A protein surface that mixes glycine-rich backbone, exposed hydrophobic side chains and acidic groups asks a partner to cover its nonpolar parts without stranding its polar ones away from water. The Knr4/Smi1-like domain-containing protein from Pseudomonadota posed this problem to an 84-residue minibinder. All structures and binding effects described here were computed, and none was measured.

Target sequence: MPSIPNEYINYVRTKGAFEGLTRDETEPGYVALWPLEELTKNNADIEIEMYAPGFVAFGGNGGGEVLAFDATGAVFMLPLIGMESKYATRIAEDFKELTTRFEI

Starting binder: MLERIARILRRKDLPLKLRMAWNAFRTVVRGIDPEEEPSQRQRRILAEAAEYIIRYVEENWEEVKKEPWGKAAREAVELLRELL

In silico complex, binder last:
Amino acid sequence: MPSIPNEYINYVRTKGAFEGLTRDETEPGYVALWPLEELTKNNADIEIEMYAPGFVAFGGNGGGEVLAFDATGAVFMLPLIGMESKYATRIAEDFKELTTRFEI
Amino acid sequence: MLERIARILRRKDLPLKLRMAWNAFRTVVRGIDPEEEPSQRQRRILAEAAEYIIRYVEENWEEVKKEPWGKAAREAVELLRELL
């Protein structure tokens, strides 16, 4: 699995694991970030190394997809049912850009 | 009716995949102004969460029915299907 970007670690440590809506007309619509101590267990629970190698999940959109980083730190959505790397869709350049969409 | 559905499963011990969808459903329901109809954005998020909840419970029924929350999950699915 790729490393978790420092921007994610710093964000969750300082602002907490955001759970809420994103701005209208932006993906993913809803975000639930995972606490740092849950990342390893949750990635194992969804078996991401088996079904989508090259990704590390960090949250979900509530509608059957996880949010994941690739090795470059770009943000993707992956379906929980029928997960395969080829179904990954890129939704943000990096975590910092994704956070600009959160409705705080 | 949405608030009734949102109260059926309030368990923290739900499996991760189900818990994520349920929490999204509940969060959106709690944000609906009781004096207004849900917005198009709210309706879309509720529908997506509900569809995943239904699919999860039905596809995993043999495991779900063994859980203490399984009967409540089935009741929630029945109500969600009427909503959709």
């Amino acid at each position: 699995m790729p490393s978790i970007p420092n921007e994610y670690i710093n964000y969750v440590r300082t602002k907490g694991a955001f759970e809420g809506l994103t701005r209208d007309e932006t993906e993913p619509g809803y975000v639930a970030l995972w606490p740092l101590e849950e990342l390893t267990k949750n990635n194992a629970d969804i078996e991401i190394e088996m079904y989508a190698p090259g990704f590390v999940a960090f949250g979900g959109n509530g509608g059957g997809e996880v949010l994941a980083f690739d090795a470059t730190g770009a943000v993707f959505m992956l379906p929980l049912i029928g997960m395969e790397s080829k179904y990954a869709t890129r939704i943000a350049e990096d975590f910092k850009e994704l956070t600009t969409r959160f409705e705080i | 009716m949405l608030e009734r559905i949102a109260r059926i499963l309030r368990r923290k011990d739900l499996p991760l995949k189900l818990r994520m969808a349920w929490n999204a459903f509940r969060t959106v329901v709690r944000g609906i102004d009781p004096e207004e109809e849900p917005s198009q954005r709210q309706r879309r998020i509720l529908a997506e969460a509900a569809e995943y909840i239904i699919r999860y419970v039905e596809e995993n029924w043999e495991e779900v029915k063994k859980e203490p929350w399984g009967k409540a999950a089935r009741e929630a699915v029945e109500l969600l299907r009427e909503l959709l």

Each mutant was compared with the parent sequence, meaning the best design up to that point.

## Y52R

Y52R in the binder produced looser predicted binding than the parent sequence. Tyr52, on helix 3, had rested against the target's Gly63, Gly64, Leu80 and Ile81, whereas the arginine mutant could not be placed reliably. A charged group probably suited this nonpolar patch poorly.

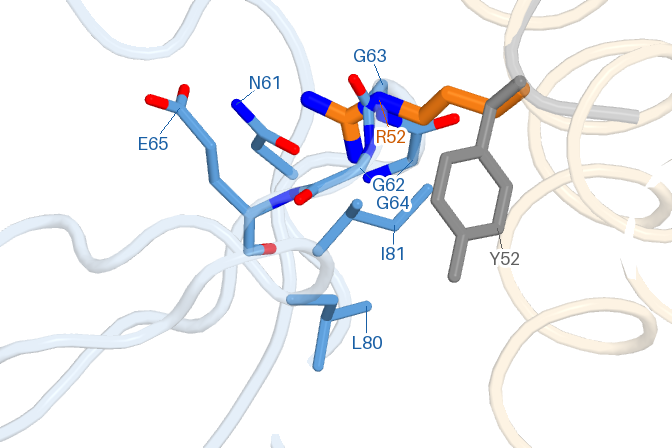
Y52R laid onto the parent's pose near target Gly63, Gly64, Leu80 and Ile81, with the old side chain gray, the new one orange and target residues blue. In every panel, a dashed line is a polar contact in that particular model; the text follows the consensus of the predictions, so the two can differ.

## L16E

Modeling suggested that L16E loosened binding. Leu16, on helix 2, had touched the target's Trp34 and Asn42, and no dependable complex emerged with glutamate. The likely cost was a carboxylate where hydrocarbon had covered an indole ring.

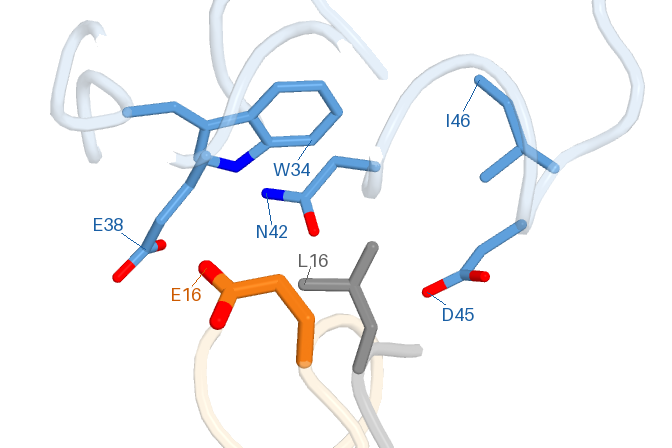
L16E beside target Trp34, Glu38, Asn42 and Asp45.

## E48F

When E48F entered the binder, predicted affinity fell. Glu48, on helix 3, had only grazed the target's Gly63, and the mutant's position was uncertain, so the contacts left the loss unexplained.

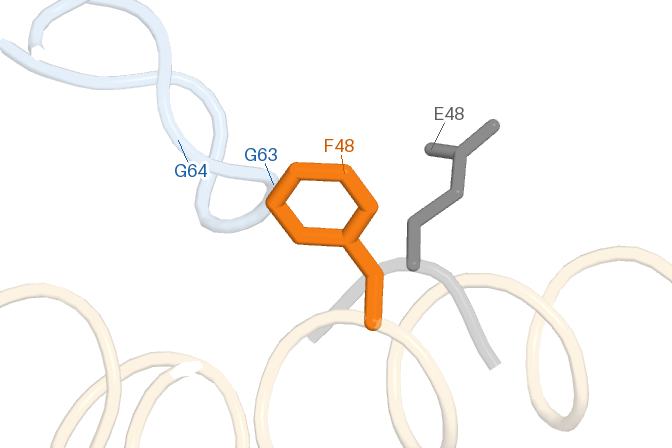
E48F with target Gly63 and Gly64.

## A21Q

A21Q gave weaker computed binding than the parent sequence. Ala21, on helix 2, lay just within reach of the target's Gly62. The mutant had no well-defined binding mode, perhaps because glutamine lacked room beside that loop.

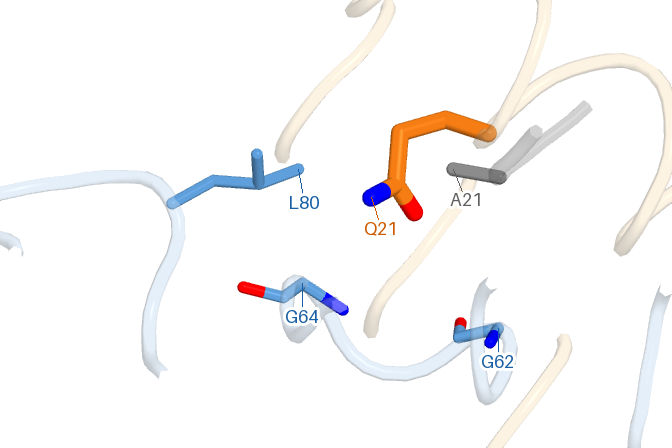
A21Q near target Gly62, Gly64 and Leu80.

## K17W

The modeled complex suggested that K17W tightened binding, and the replacement was carried forward. On helix 2, lysine had met only the target's Leu80, while tryptophan also reached Trp34, Ile46 and Val66, plausibly burying more nonpolar surface. Elsewhere, binder Asn23 gained a hydrogen bond to target Glu19, although binder Arg41 lost its salt bridge to target Glu103.

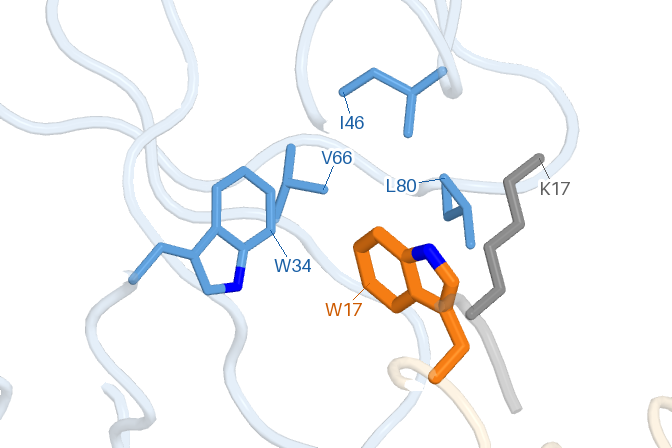
K17W among target Trp34, Ile46, Val66 and Leu80.

## R19L

With R19L in the binder, predicted affinity fell sharply. Arg19, on helix 2, had made only marginal contact with the target's Glu19, yet the mutant could not be positioned with confidence. Longer-range attraction to this acidic target may have been lost.

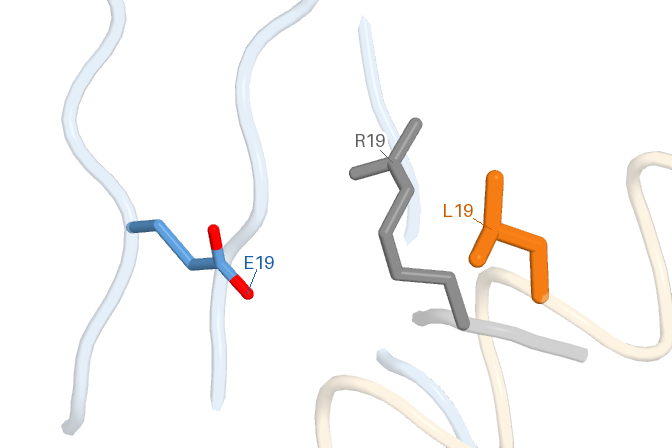
R19L beside target Glu19.

## R19Y

R19Y produced far looser predicted binding than the parent sequence, again without a reliable complex. Neither an aliphatic nor an aromatic side chain stood in for arginine near the target's Glu19, which was consistent with a role for the charge.

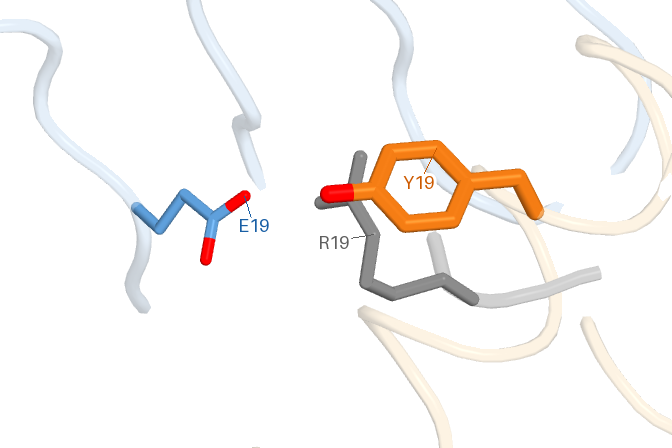
R19Y beside target Glu19.

## S39H

Modeling indicated that S39H greatly loosened binding. Ser39 sat in a binder loop with no lasting target contact, and the mutant's placement was doubtful. The contacts offered no explanation.

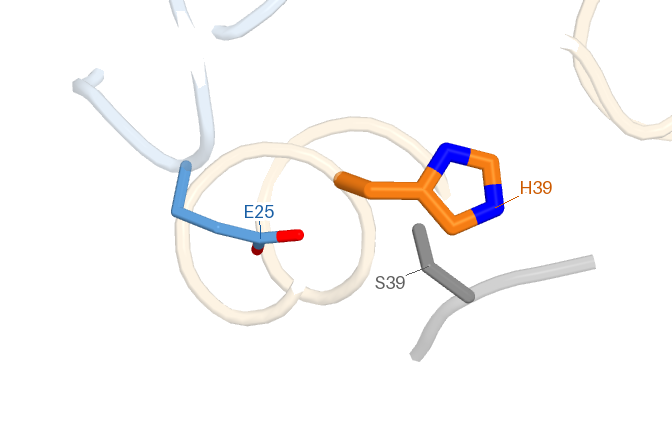
S39H laid onto the parent's pose near target Glu25.

## S39A

When S39A was introduced, expected affinity dropped steeply, and no trustworthy complex emerged. Since a small side chain fared as poorly as a large one, crowding seemed an unlikely cause. The serine hydroxyl may instead have stabilized the start of the binder's helix 3.

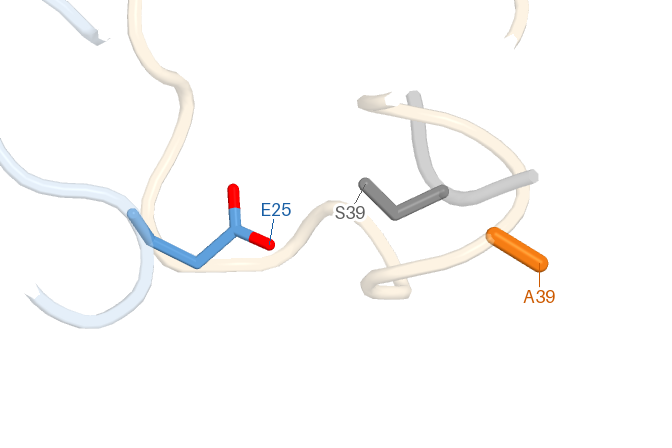
S39A laid onto the parent's pose near target Glu25.

## N23K

N23K gave looser computed binding than the parent sequence. On helix 2, asparagine's hydrogen bond to the target's Glu19 became a salt bridge, but binder Trp17 lost contact with target Trp34 and Val66. An exposed ion pair often yields little, and may not have repaid that lost packing.

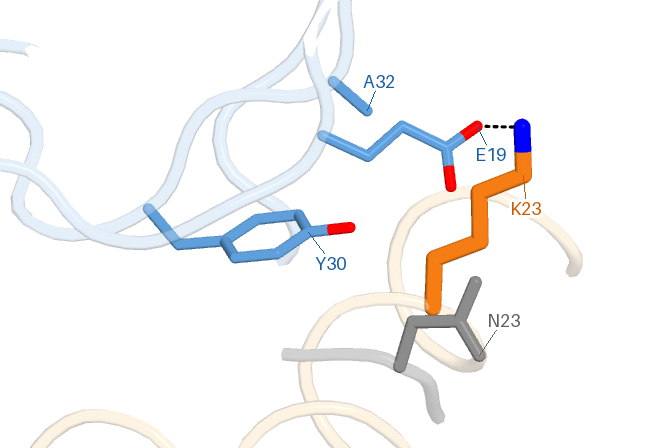
N23K with target Glu19, Tyr30 and Ala32.

## T27F

The modeled complex suggested that T27F greatly tightened binding, and this mutant became the parent sequence. Thr27, on helix 2, had touched the target's Leu21 and Tyr30. Phenylalanine kept both and extended to Glu19 and Gly20, its flat ring probably covering these strands more fully. Binder Arg41 regained its salt bridge to target Glu103, while binder Trp17 parted from target Trp34 and Val66.

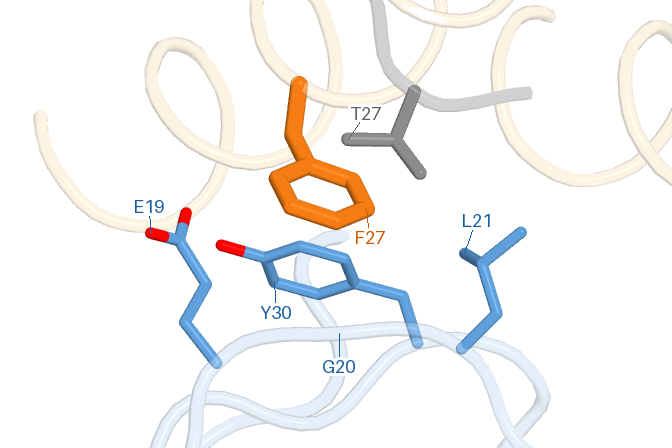
T27F with target Glu19, Gly20, Leu21 and Tyr30.

## M20A

With M20A in the binder, predicted affinity fell heavily. Met20, on helix 2, had spanned the target's Trp34 and Leu80. The mutant lacked a credible placement, and alanine was presumably too short to fill that hydrophobic space.

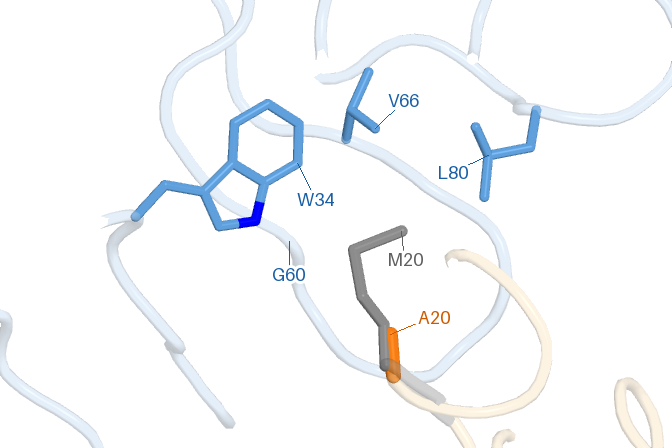
M20A among target Trp34, Gly60, Val66 and Leu80.

## Y52F

Y52F produced tighter predicted binding than the parent sequence and was retained. The ring still lay against the target's Gly63, Gly64, Leu80 and Ile81, so no new contact explained the gain. Removing the hydroxyl may have made the ring cheaper to bury.

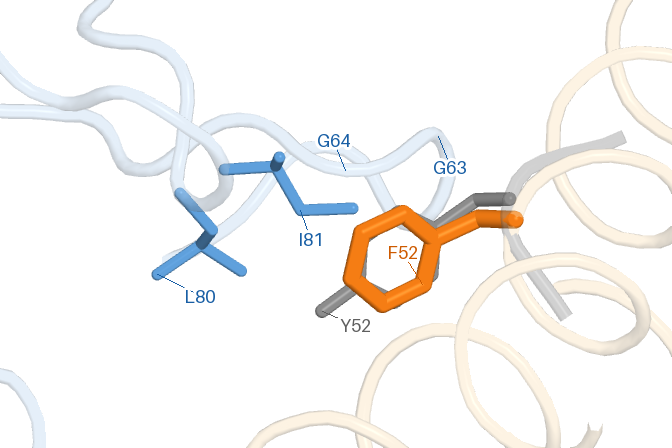
Y52F with target Gly63, Gly64, Leu80 and Ile81.

## W17K

The model suggested that W17K, a return to the starting residue, tightened binding, and it was carried forward. By then tryptophan touched only the target's Ile46 and Leu80. Lysine kept both contacts and added a hydrogen bond to the Leu80 backbone, while binder Leu16 reached target Asp45. Tryptophan's earlier advantage had apparently depended on packing that disappeared with T27F.

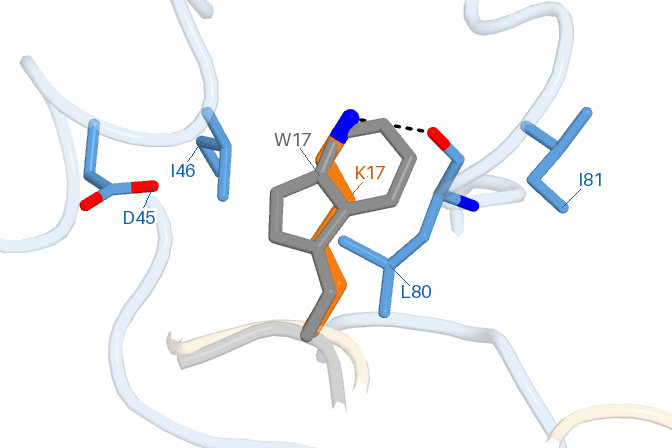
W17K near target Asp45, Ile46, Leu80 and Ile81.

## A21L

When A21L entered the binder, computed affinity fell sharply. Leucine pressed against the target's Gly62, Gly63 and Gly64, where alanine had only brushed Gly62, and binder Arg41 and Ile45 lost packing on target Asp24 and Gly29, respectively. As with glutamine, the added bulk probably disturbed the fit.

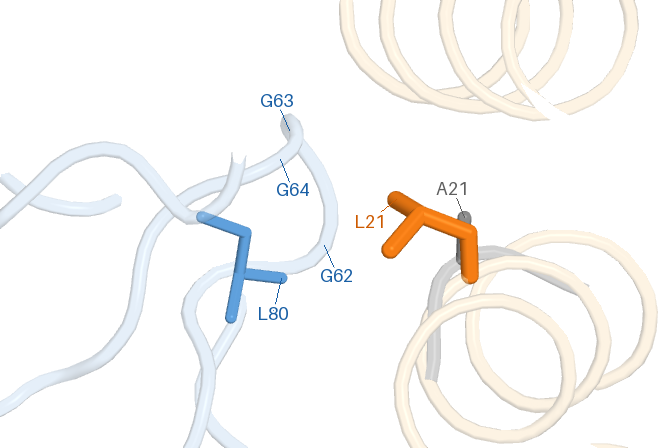
A21L beside target Gly62, Gly63 and Gly64.

## F52W

F52W gave looser predicted binding than the parent sequence. Tryptophan kept the target's Gly64, Leu80 and Ile81 but lost Gly63, and binder Lys17 lost its hydrogen bond to the target backbone. The larger ring seemed to fit this patch less closely.

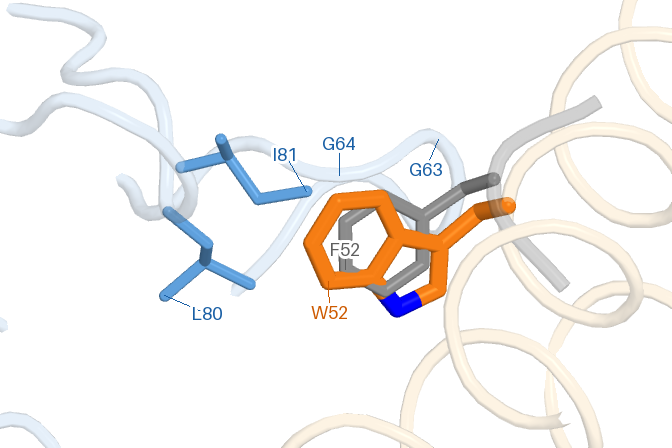
F52W with target Gly63, Gly64, Leu80 and Ile81.

## E59Y

Modeling suggested that E59Y left binding about the same, and it was not kept. Glu59, on helix 3, had skimmed the target's Ile81, and tyrosine found no steady partner, as might be expected at the rim of an interface.

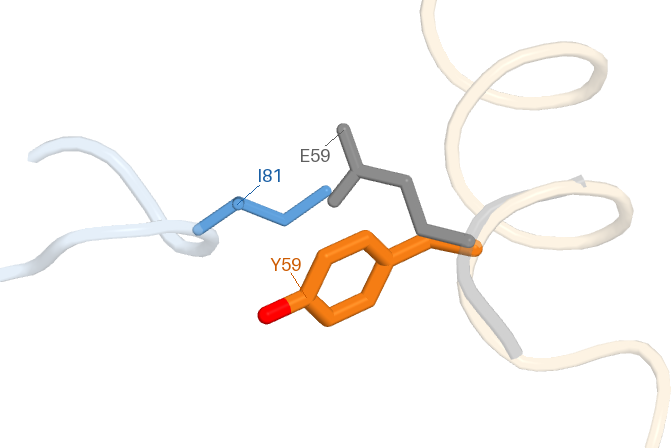
E59Y near target Ile81.

## A24K

With A24K in the binder, predicted affinity dropped steeply. On helix 2, lysine kept alanine's contacts with the target's Tyr30 and Gly62 and added a hydrogen bond to the Asn61 backbone. However, binder Ile45 shifted from target Gly29 and Tyr30 to Leu21, and binder Phe52 left target Leu80. Accommodating the long chain probably cost more than the bond returned.

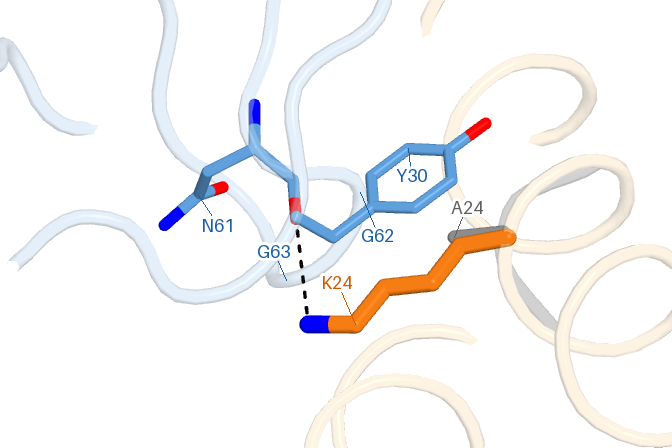
A24K among target Tyr30, Asn61, Gly62 and Gly63.

## M20Y

M20Y produced far looser computed binding than the parent sequence. Tyrosine kept the target's Trp34 but exchanged Leu80 for Ala32, and binder Leu16 lost target Asp45. A rigid, polar-tipped ring apparently could not bridge Trp34 and Leu80 as flexible methionine had.

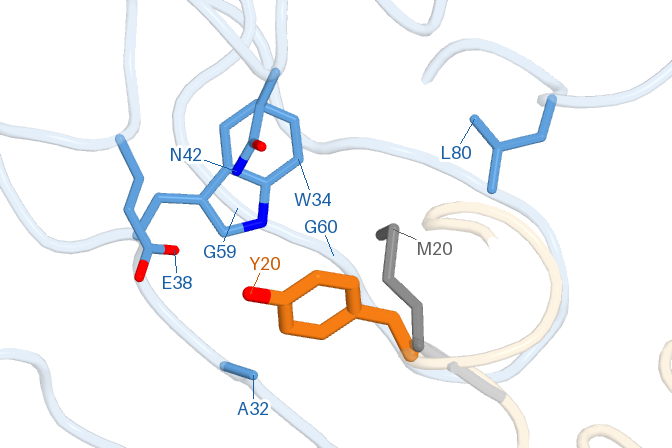
M20Y with target Ala32, Trp34 and Leu80.

## What the site favored

The best design differed from the start by T27F and Y52F. It was predicted to bind far more tightly, through a confidently modeled interface.

Final binder: MLERIARILRRKDLPLKLRMAWNAFRFVVRGIDPEEEPSQRQRRILAEAAEFIIRYVEENWEEVKKEPWGKAAREAVELLRELL

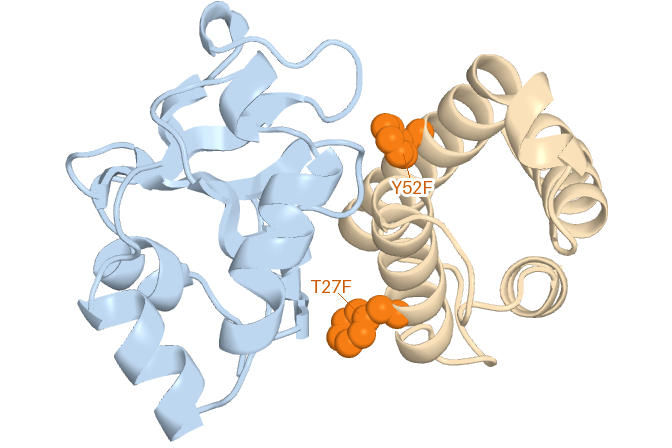
The final complex, with the target pale blue, the binder pale orange and the side chains changed by T27F and Y52F as orange spheres.

The predictions favored two phenyl rings on the binder: Phe27 over the target's Leu21 and Tyr30, and Phe52 against its glycine loop, Leu80 and Ile81. Along helix 2, they favored nonpolar Leu16, flexible Met20 between target Trp34 and Leu80, and small side chains at 21 and 24. With both rings present, Lys17 was preferred to tryptophan. Binder Arg41, which paired with target Asp24 and Glu103, completed the interface with binder Ile45 and Arg55, though none of the three was varied.

The predictions disfavored added bulk at binder positions 21 and 24, a shortened or aromatic side chain at 20, glutamate at 16, lysine at 23, phenylalanine at 48, and a charge or larger ring at 52. They also argued for keeping binder Arg19 and Ser39, which mattered greatly despite making little or no contact with the target.